# Reading a minibinder's interface with GrpE, side chain by side chain

The target was GrpE from *Kitasatospora*, a nucleotide exchange factor, and the sequence used may cover just one domain of it.

Target sequence: MAHSAGDGEGPNSGPDEDLRRLKAEYDNYRRRVHRDRLAVREIAVSNVLARLLPVLDALDRARAAGEVVDGFGAVADLLESELGALGLQSFGEPGEAFDPVLHLAVGYTRSAVVTGPICIEVVRAGYRVGGQMLRPAEVVVAEPPSGPD

The binder was a helical protein of 68 residues.

Starting sequence: MKKEEEYIDKDDKIYIFIVEMEVIEMIFRKLSKAYKKNNNPYFKKLKKIIALILKEDKEEIKIYFKKN

Modelled complex:
Amino acid sequence: MAHSAGDGEGPNSGPDEDLRRLKAEYDNYRRRVHRDRLAVREIAVSNVLARLLPVLDALDRARAAGEVVDGFGAVADLLESELGALGLQSFGEPGEAFDPVLHLAVGYTRSAVVTGPICIEVVRAGYRVGGQMLRPAEVVVAEPPSGPD
Amino acid sequence: MKKEEEYIDKDDKIYIFIVEMEVIEMIFRKLSKAYKKNNNPYFKKLKKIIALILKEDKEEIKIYFKKN
């Protein structure tokens, strides 16, 4: 209003425009908060799943003993299915190539039948959720015999 | 290294804690539903074990938000 010298009408953009601006700022804040909360949700899910790993370790031991059958088997299956739906993935199977990013060697042995470091025993499964590792797999590594001789 | 908690910093920690409780509640709801469906006592027992491991009480969360 280059030529208006205070003869403007009453407030035609005062409180209503302020309210619209506040609403827009609130909406922008909510979108930013929503994006940040998706990342926070991934952290929260990871925290919960990490604390449940001892239950999964106990199930692995019960399976090795042949004790996960019938009604208990149904419970184990449901729990693992629901944790998997949250993104939980196990890793560390016998026969996998040793990868120090995924595996923590807690023992080793020499074997003439391997051509490189191989996980021959999984002491404790590794777990990740999405791209985040919760813990490495604890493994026994078989290595080729050293050098000629 | 722990940092001093400010009210602004507490909002992120509080939100993480709420979402953790929601995840735990979802797991417990699934186990409870499976128990009602097939009367399998292992679902109830597992729910109790999970609660002990997590050392959590949903009522503490409700009380916290009532105060705030």

The site lay mostly on the target's helices. It ran from Arg37, Val40 and Ala44, past Asn47 and Arg51, to a largely nonpolar surface that included Val55, Phe72 and Val75. The binder faced it with its second and third helices and the loop between them.

All structures and binding outcomes here were computed, not measured. A script made each variant from the best design so far, called the parent.

## Along the second and third helices

Applied to the starting binder, I16Q and I49M were predicted to be strongly beneficial. Gln16 kept the isoleucine's contacts with target Val40 and Ala44. Ile49 had lacked a steady partner, whereas Met49 reached target Pro54, Val55 and Ala58, plausibly thanks to its longer, flexible side chain. The pose also shifted, and binder Asn40 gained a hydrogen bond to target Glu67. Neither replacement could be credited alone, and both passed into the new parent.

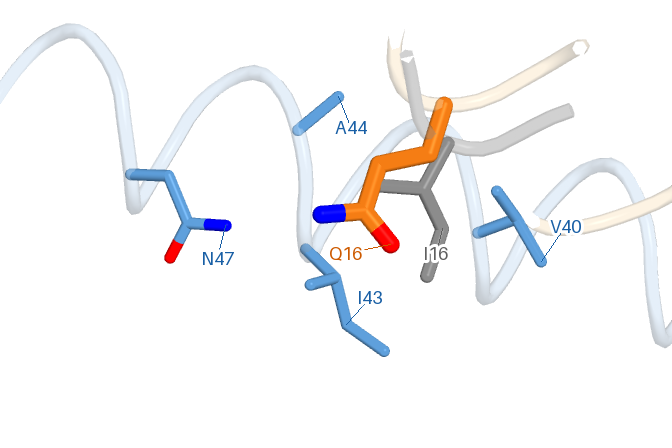
I16Q near target Val40, Ile43, Ala44 and Asn47, with the old side chain in gray, the new one in orange and target residues in blue. The close-ups each come from a single predicted structure, whose polar contacts are dashed; the text goes by what most predictions agree on, which may be fewer bonds.

With D12E and I53T, the complex was likely much looser than the parent's. Binder Asp12 had formed a salt bridge with target Arg37, which the longer glutamate lost while staying near the negative target Asp36. The smaller, more polar Thr53 still touched target Arg51 but gave up Leu52. The parent stayed.

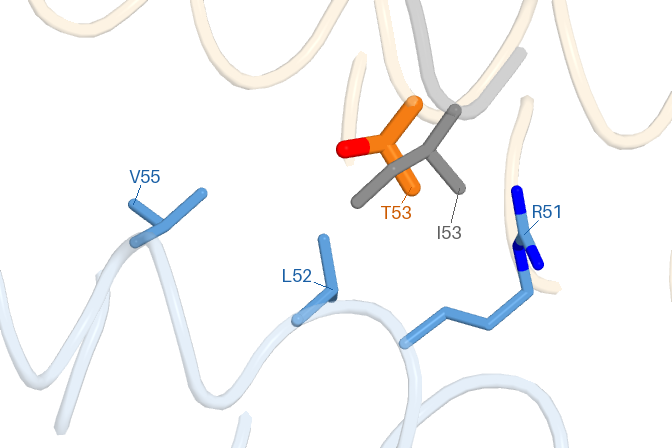
I53T beside target Arg51, Leu52 and Val55.

For predicted binding, F43S and L46I were very harmful. Binder Phe43 had rested against target Phe72 and Val75, and Leu46 against target Val55, Ala58, Leu59 and Phe72. The variant could not be placed reliably, so its contacts were unknown. Removing a ring and moving a branch point may have spoiled the fit of this nonpolar cluster.

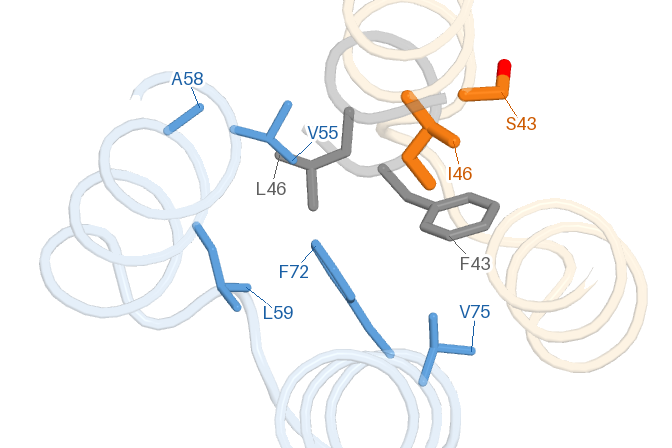
L46I and F43S, laid onto the parent's pose, with target Val55, Ala58, Leu59, Phe72 and Val75.

Y15F and E60Q were predicted to be neutral, and were not kept. Binder Phe15 met target Arg37 and Val40 just as the tyrosine had, suggesting that the hydroxyl added little. Neither residue at position 60 held a steady contact.

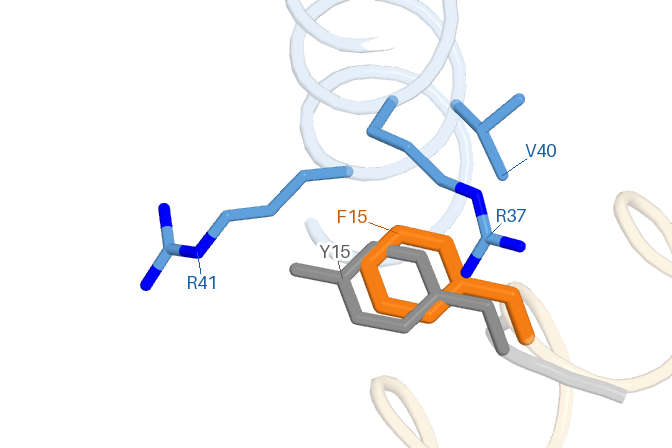
Y15F near target Arg37, Val40 and Arg41.

The binder bearing F43M and K45G likely formed a far looser complex. Met43 retained target Val75 but lost Phe72, again hinting that the aromatic ring mattered. Gly45 removed a positive charge near target Arg61, a relief in principle, but glycine also tends to destabilize helices.

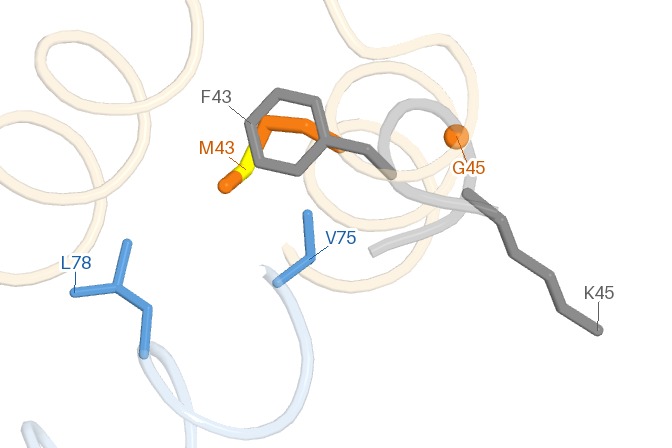
F43M and K45G near target Val75 and Leu78, with the old binder laid onto the new pose.

## Charged positions and their nonpolar neighbors

In the models, D12K and I53V did considerable harm to binding. Binder Lys12 traded the salt bridge with target Arg37 for one with Asp36, while Val53 exchanged target Leu52 for Val55. Binder Asn40 also lost its hydrogen bond. The new charge pair apparently could not offset the losses.

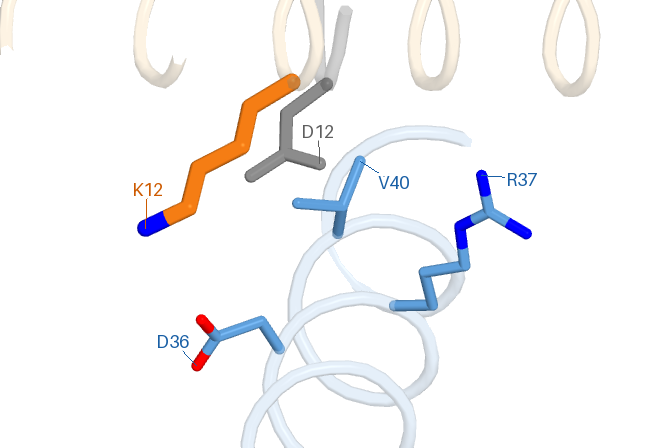
D12K beside target Asp36, Arg37 and Val40.

Applied to the parent, E56M and D57A were predicted to be detrimental. Both acidic residues had formed salt bridges with target Arg51. Met56 found no lasting partner, and Ala57 only grazed the arginine. Binder Glu60 picked up a bridge to it, but that seemed an incomplete substitute.

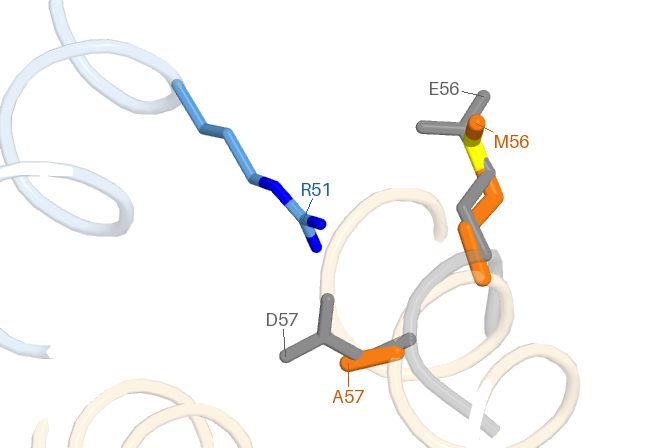
D57A and E56M around target Arg51.

With Q16N and V19I, the complex was likely much weaker. Both positions kept target Ala44, but the shorter Asn16 lost target Val40 and the bulkier Ile19 lost target Arg41. Binder Glu20 also lost its hydrogen bond to target Asn47. New contacts with target Leu22, Tyr26 and Tyr29, outside the site, did not appear to compensate.

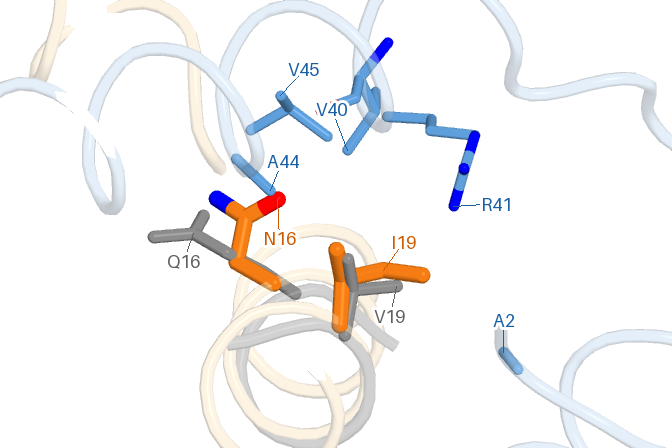
Q16N and V19I near target Val40, Arg41, Ala44 and Val45, with the old binder laid onto the new pose.

For computed binding, I24V and K30M were very damaging. Val24, one carbon shorter, held target Val48 but no longer reached Leu52. Met30 found target Leu78 and Leu79 at the cost of the lysine's salt bridge with target Glu82. Extra nonpolar contact there was not enough to rescue the pair.

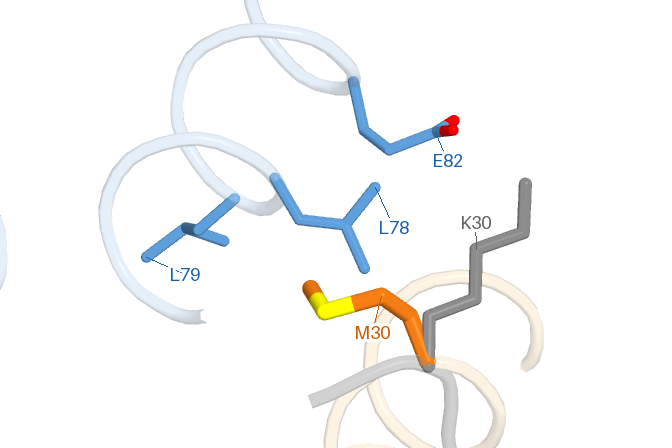
K30M beside target Leu78, Leu79 and Glu82.

E20K and N40E were predicted to be strongly detrimental, and no dependable pose emerged. Binder Glu20 had lain against target Ala44 and Val48 while hydrogen bonding to Asn47, and Asn40 had bonded to target Glu67. Repulsion was a plausible culprit at either position, with lysine arriving near target Arg51 and glutamate near Glu67.

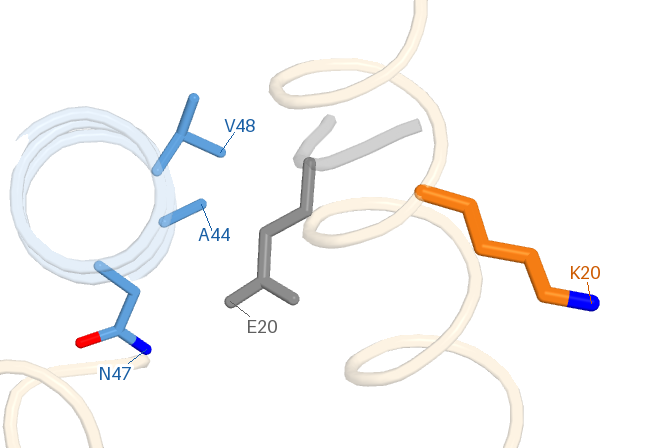
E20K, laid onto the parent's pose, with target Ala44, Asn47 and Val48.

The complex carrying V19Y and E20W was likely far looser too, and its geometry was uncertain. In the parent, both binder positions sat against target Ala44. Its tiny side chain lets a helix approach closely, so two large aromatic residues may simply not have fitted.

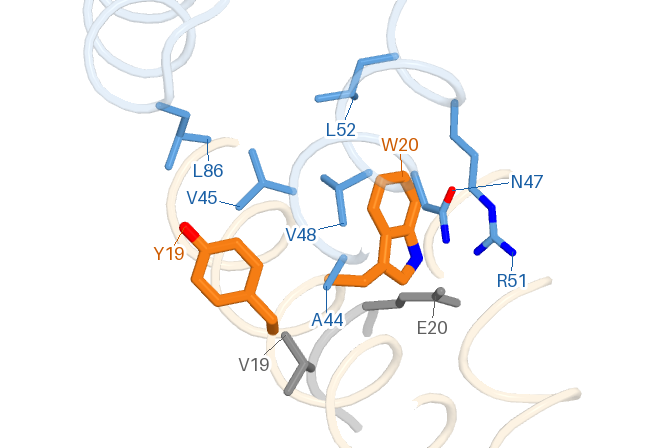
E20W and V19Y with target Ala44, Val45, Asn47, Val48, Arg51, Leu52 and Leu86.

## The center and margins of the binding face

For predicted binding, E4K and I50F were very harmful. Binder position 4, in the first helix, had no steady target contact either way. Phe50 touched target Leu52 instead of Val55, while binder Ile24 lost Leu52 and Asn40 lost its hydrogen bond. The ring may have crowded its neighbors, though it was never tested alone.

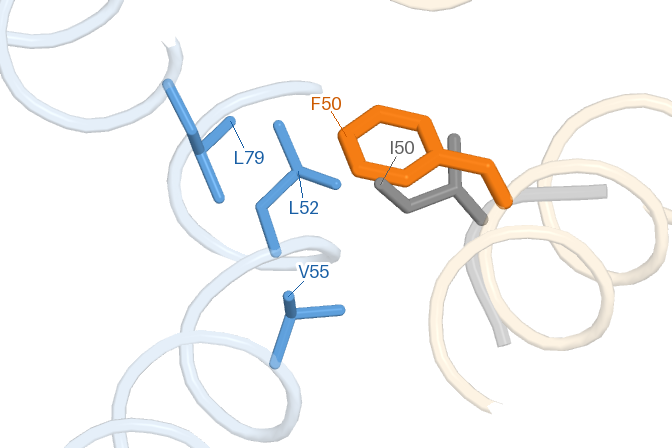
I50F among target Leu52, Val55 and Leu79.

Applied to the parent, K2Q and A34G were predicted to weaken binding sharply. Binder position 2 had no steady partner before or after, and Ala34 had merely brushed target Val75 and Leu78, which glycine no longer did. The contacts did not explain so large a drop; a less stable helix was one possibility.

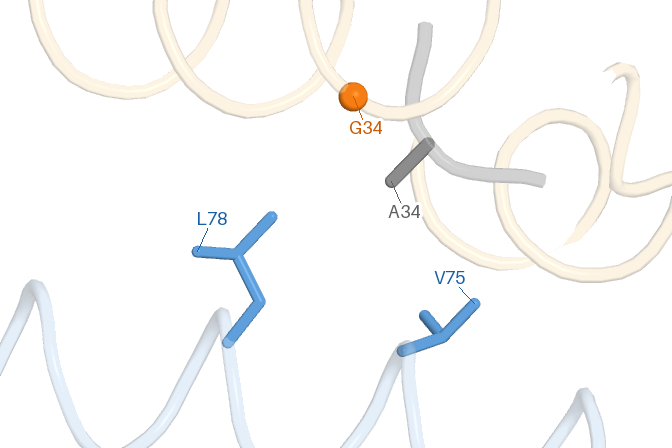
A34G near target Val75 and Leu78.

With E20D and E56R, the complex was likely about as tight as the parent's. Binder Arg56 lost the salt bridge to target Arg51, but Asp20 gave up the glutamate's contacts and formed one instead. In the shifted pose, binder Gln16 took over hydrogen bonding to target Asn47. These exchanges may have balanced out, and the parent was retained.

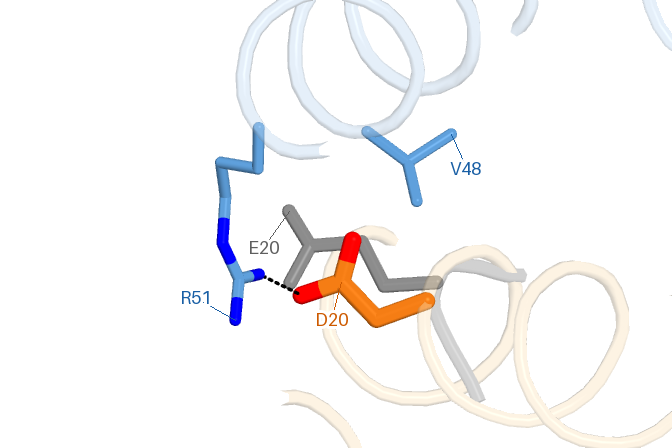
E20D near target Val48 and Arg51, with the old binder laid onto the new pose.

## Around the loop and out along the helices

In the models, D12K and Y42N were very harmful to binding. Binder Lys12 again paired with target Asp36 in place of Arg37. Tyr42 had spanned target Ala62, Ala65, Glu67 and Phe72, whereas the small asparagine reached only Phe72. Losing that broad aromatic surface probably contributed.

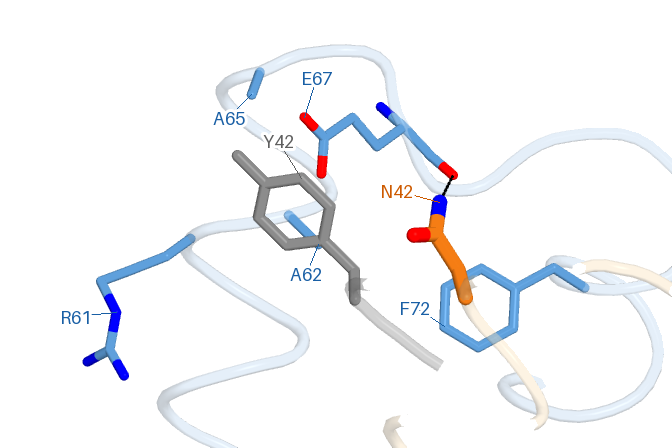
Y42N with target Arg61, Ala62, Ala65, Glu67 and Phe72.

Y35G and E60K were predicted to be beneficial, and together they made the new parent. Binder Tyr35 had touched target Gly71, Phe72 and Val75, while glycine only skimmed Val75. Lys60, where glutamate had lacked a steady contact, put a positive charge near target Arg51. Neither change obviously explained the gain. Binder Leu31 did gain contact with target Leu78, so removing the ring may have let the helix settle.

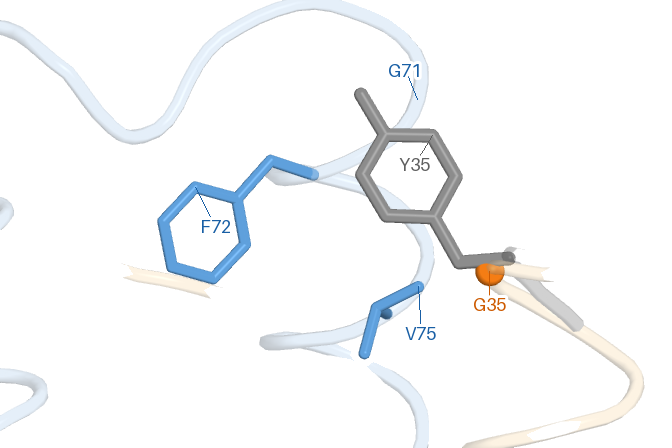
Y35G beside target Gly71, Phe72 and Val75.

The binder bearing N40M and K60T likely formed a much looser complex than this new parent. Met40 lost both the hydrogen bond to target Glu67 and the contact with Phe72. The pose shifted, and binder Tyr42 left target Ala62 and Ala65. Thr60 removed the like charge near target Arg51, but any relief seemed outweighed by the lost loop anchor.

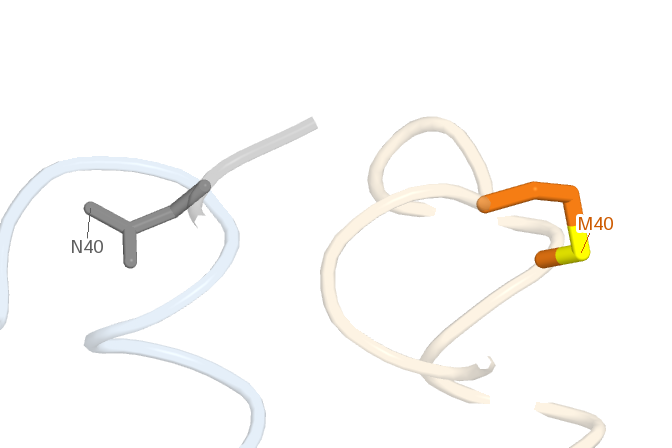
N40M, with the old binder laid onto the new pose and no target residue close enough to be drawn.

For predicted binding, Y15E and D57Q were inconsequential, and were not kept. Binder Glu15 preserved the contacts with target Arg37 and Val40 and added a salt bridge to Arg37. Gln57 turned a salt bridge with target Arg51 into a hydrogen bond. Either both were tolerated, or a gain canceled a loss.

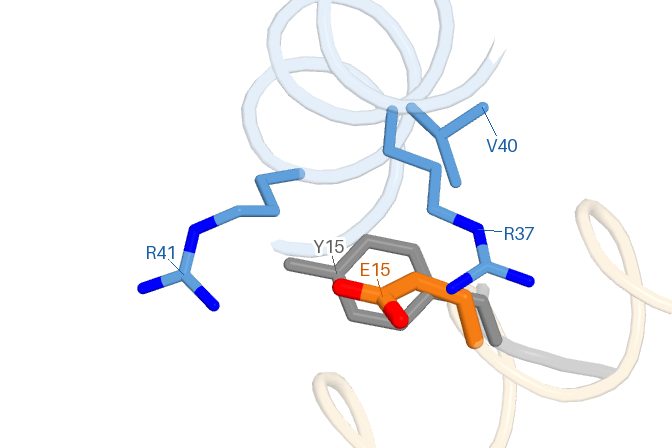
Y15E near target Arg37, Val40 and Arg41.

Applied to the parent, E20Q and M26L were predicted to be neutral. Binder Gln20 reproduced the glutamate's contacts with target Ala44 and Val48 and its hydrogen bond to Asn47, suggesting that the charge was dispensable. Met26 had only grazed target Glu82, and Leu26 had no steady contact. The parent stayed.

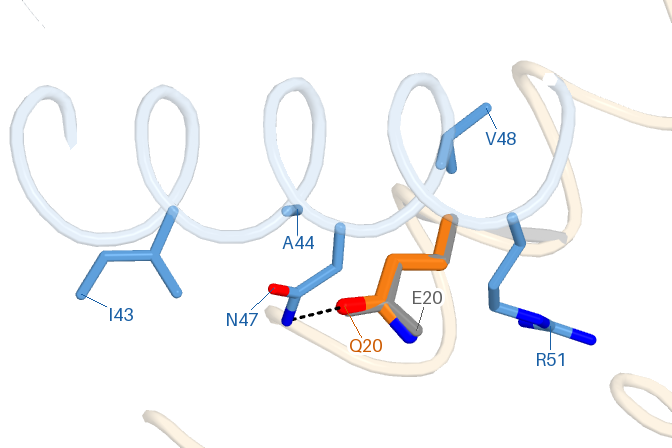
E20Q near target Ile43, Ala44, Asn47, Val48 and Arg51, with the old binder laid onto the new pose.

## What GrpE wants from a binder

The best design carried I16Q, I49M, Y35G and E60K. It was predicted to bind far better than the starting binder, with a confidently modelled interface.

Final sequence: MKKEEEYIDKDDKIYQFIVEMEVIEMIFRKLSKAGKKNNNPYFKKLKKMIALILKEDKEKIKIYFKKN

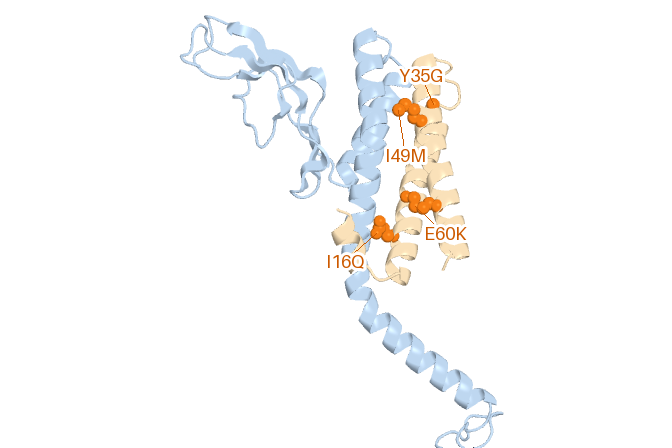
The whole final complex, with the target in pale blue, the binder in pale orange and side chains that differ from the start as orange spheres.

Because replacements came in pairs, the lessons for single positions remained inferences. The predictions favored well-fitted nonpolar side chains over the target's Pro54 to Val75 surface: aromatic rings at binder positions 42 and 43, leucine at 46, methionine at 49 and isoleucine at 50. Binder Ile24 and Ile53 lay nearby, around target Val48 to Leu52. Opposite target Ala44, the models favored modest bulk, with binder Gln16, Val19 and a glutamate or glutamine at 20.

The favored polar partners were binder Asp12 for target Arg37, Lys30 for target Glu82, and Asn40 for target Glu67. Target Arg51 appeared to want acidic company, supplied by binder Glu56 and Asp57, although either could change in a variant that kept the other. Binder position 15 accepted tyrosine, phenylalanine or glutamate.

The predictions argued against shrinking the aromatic residues at binder positions 42 and 43, adding large rings at 19, 20 or 50, replacing Asn40, or removing both acids at 56 and 57. Glycine depended on context: it belonged to the best design at binder position 35, but to much poorer variants at 34 and 45.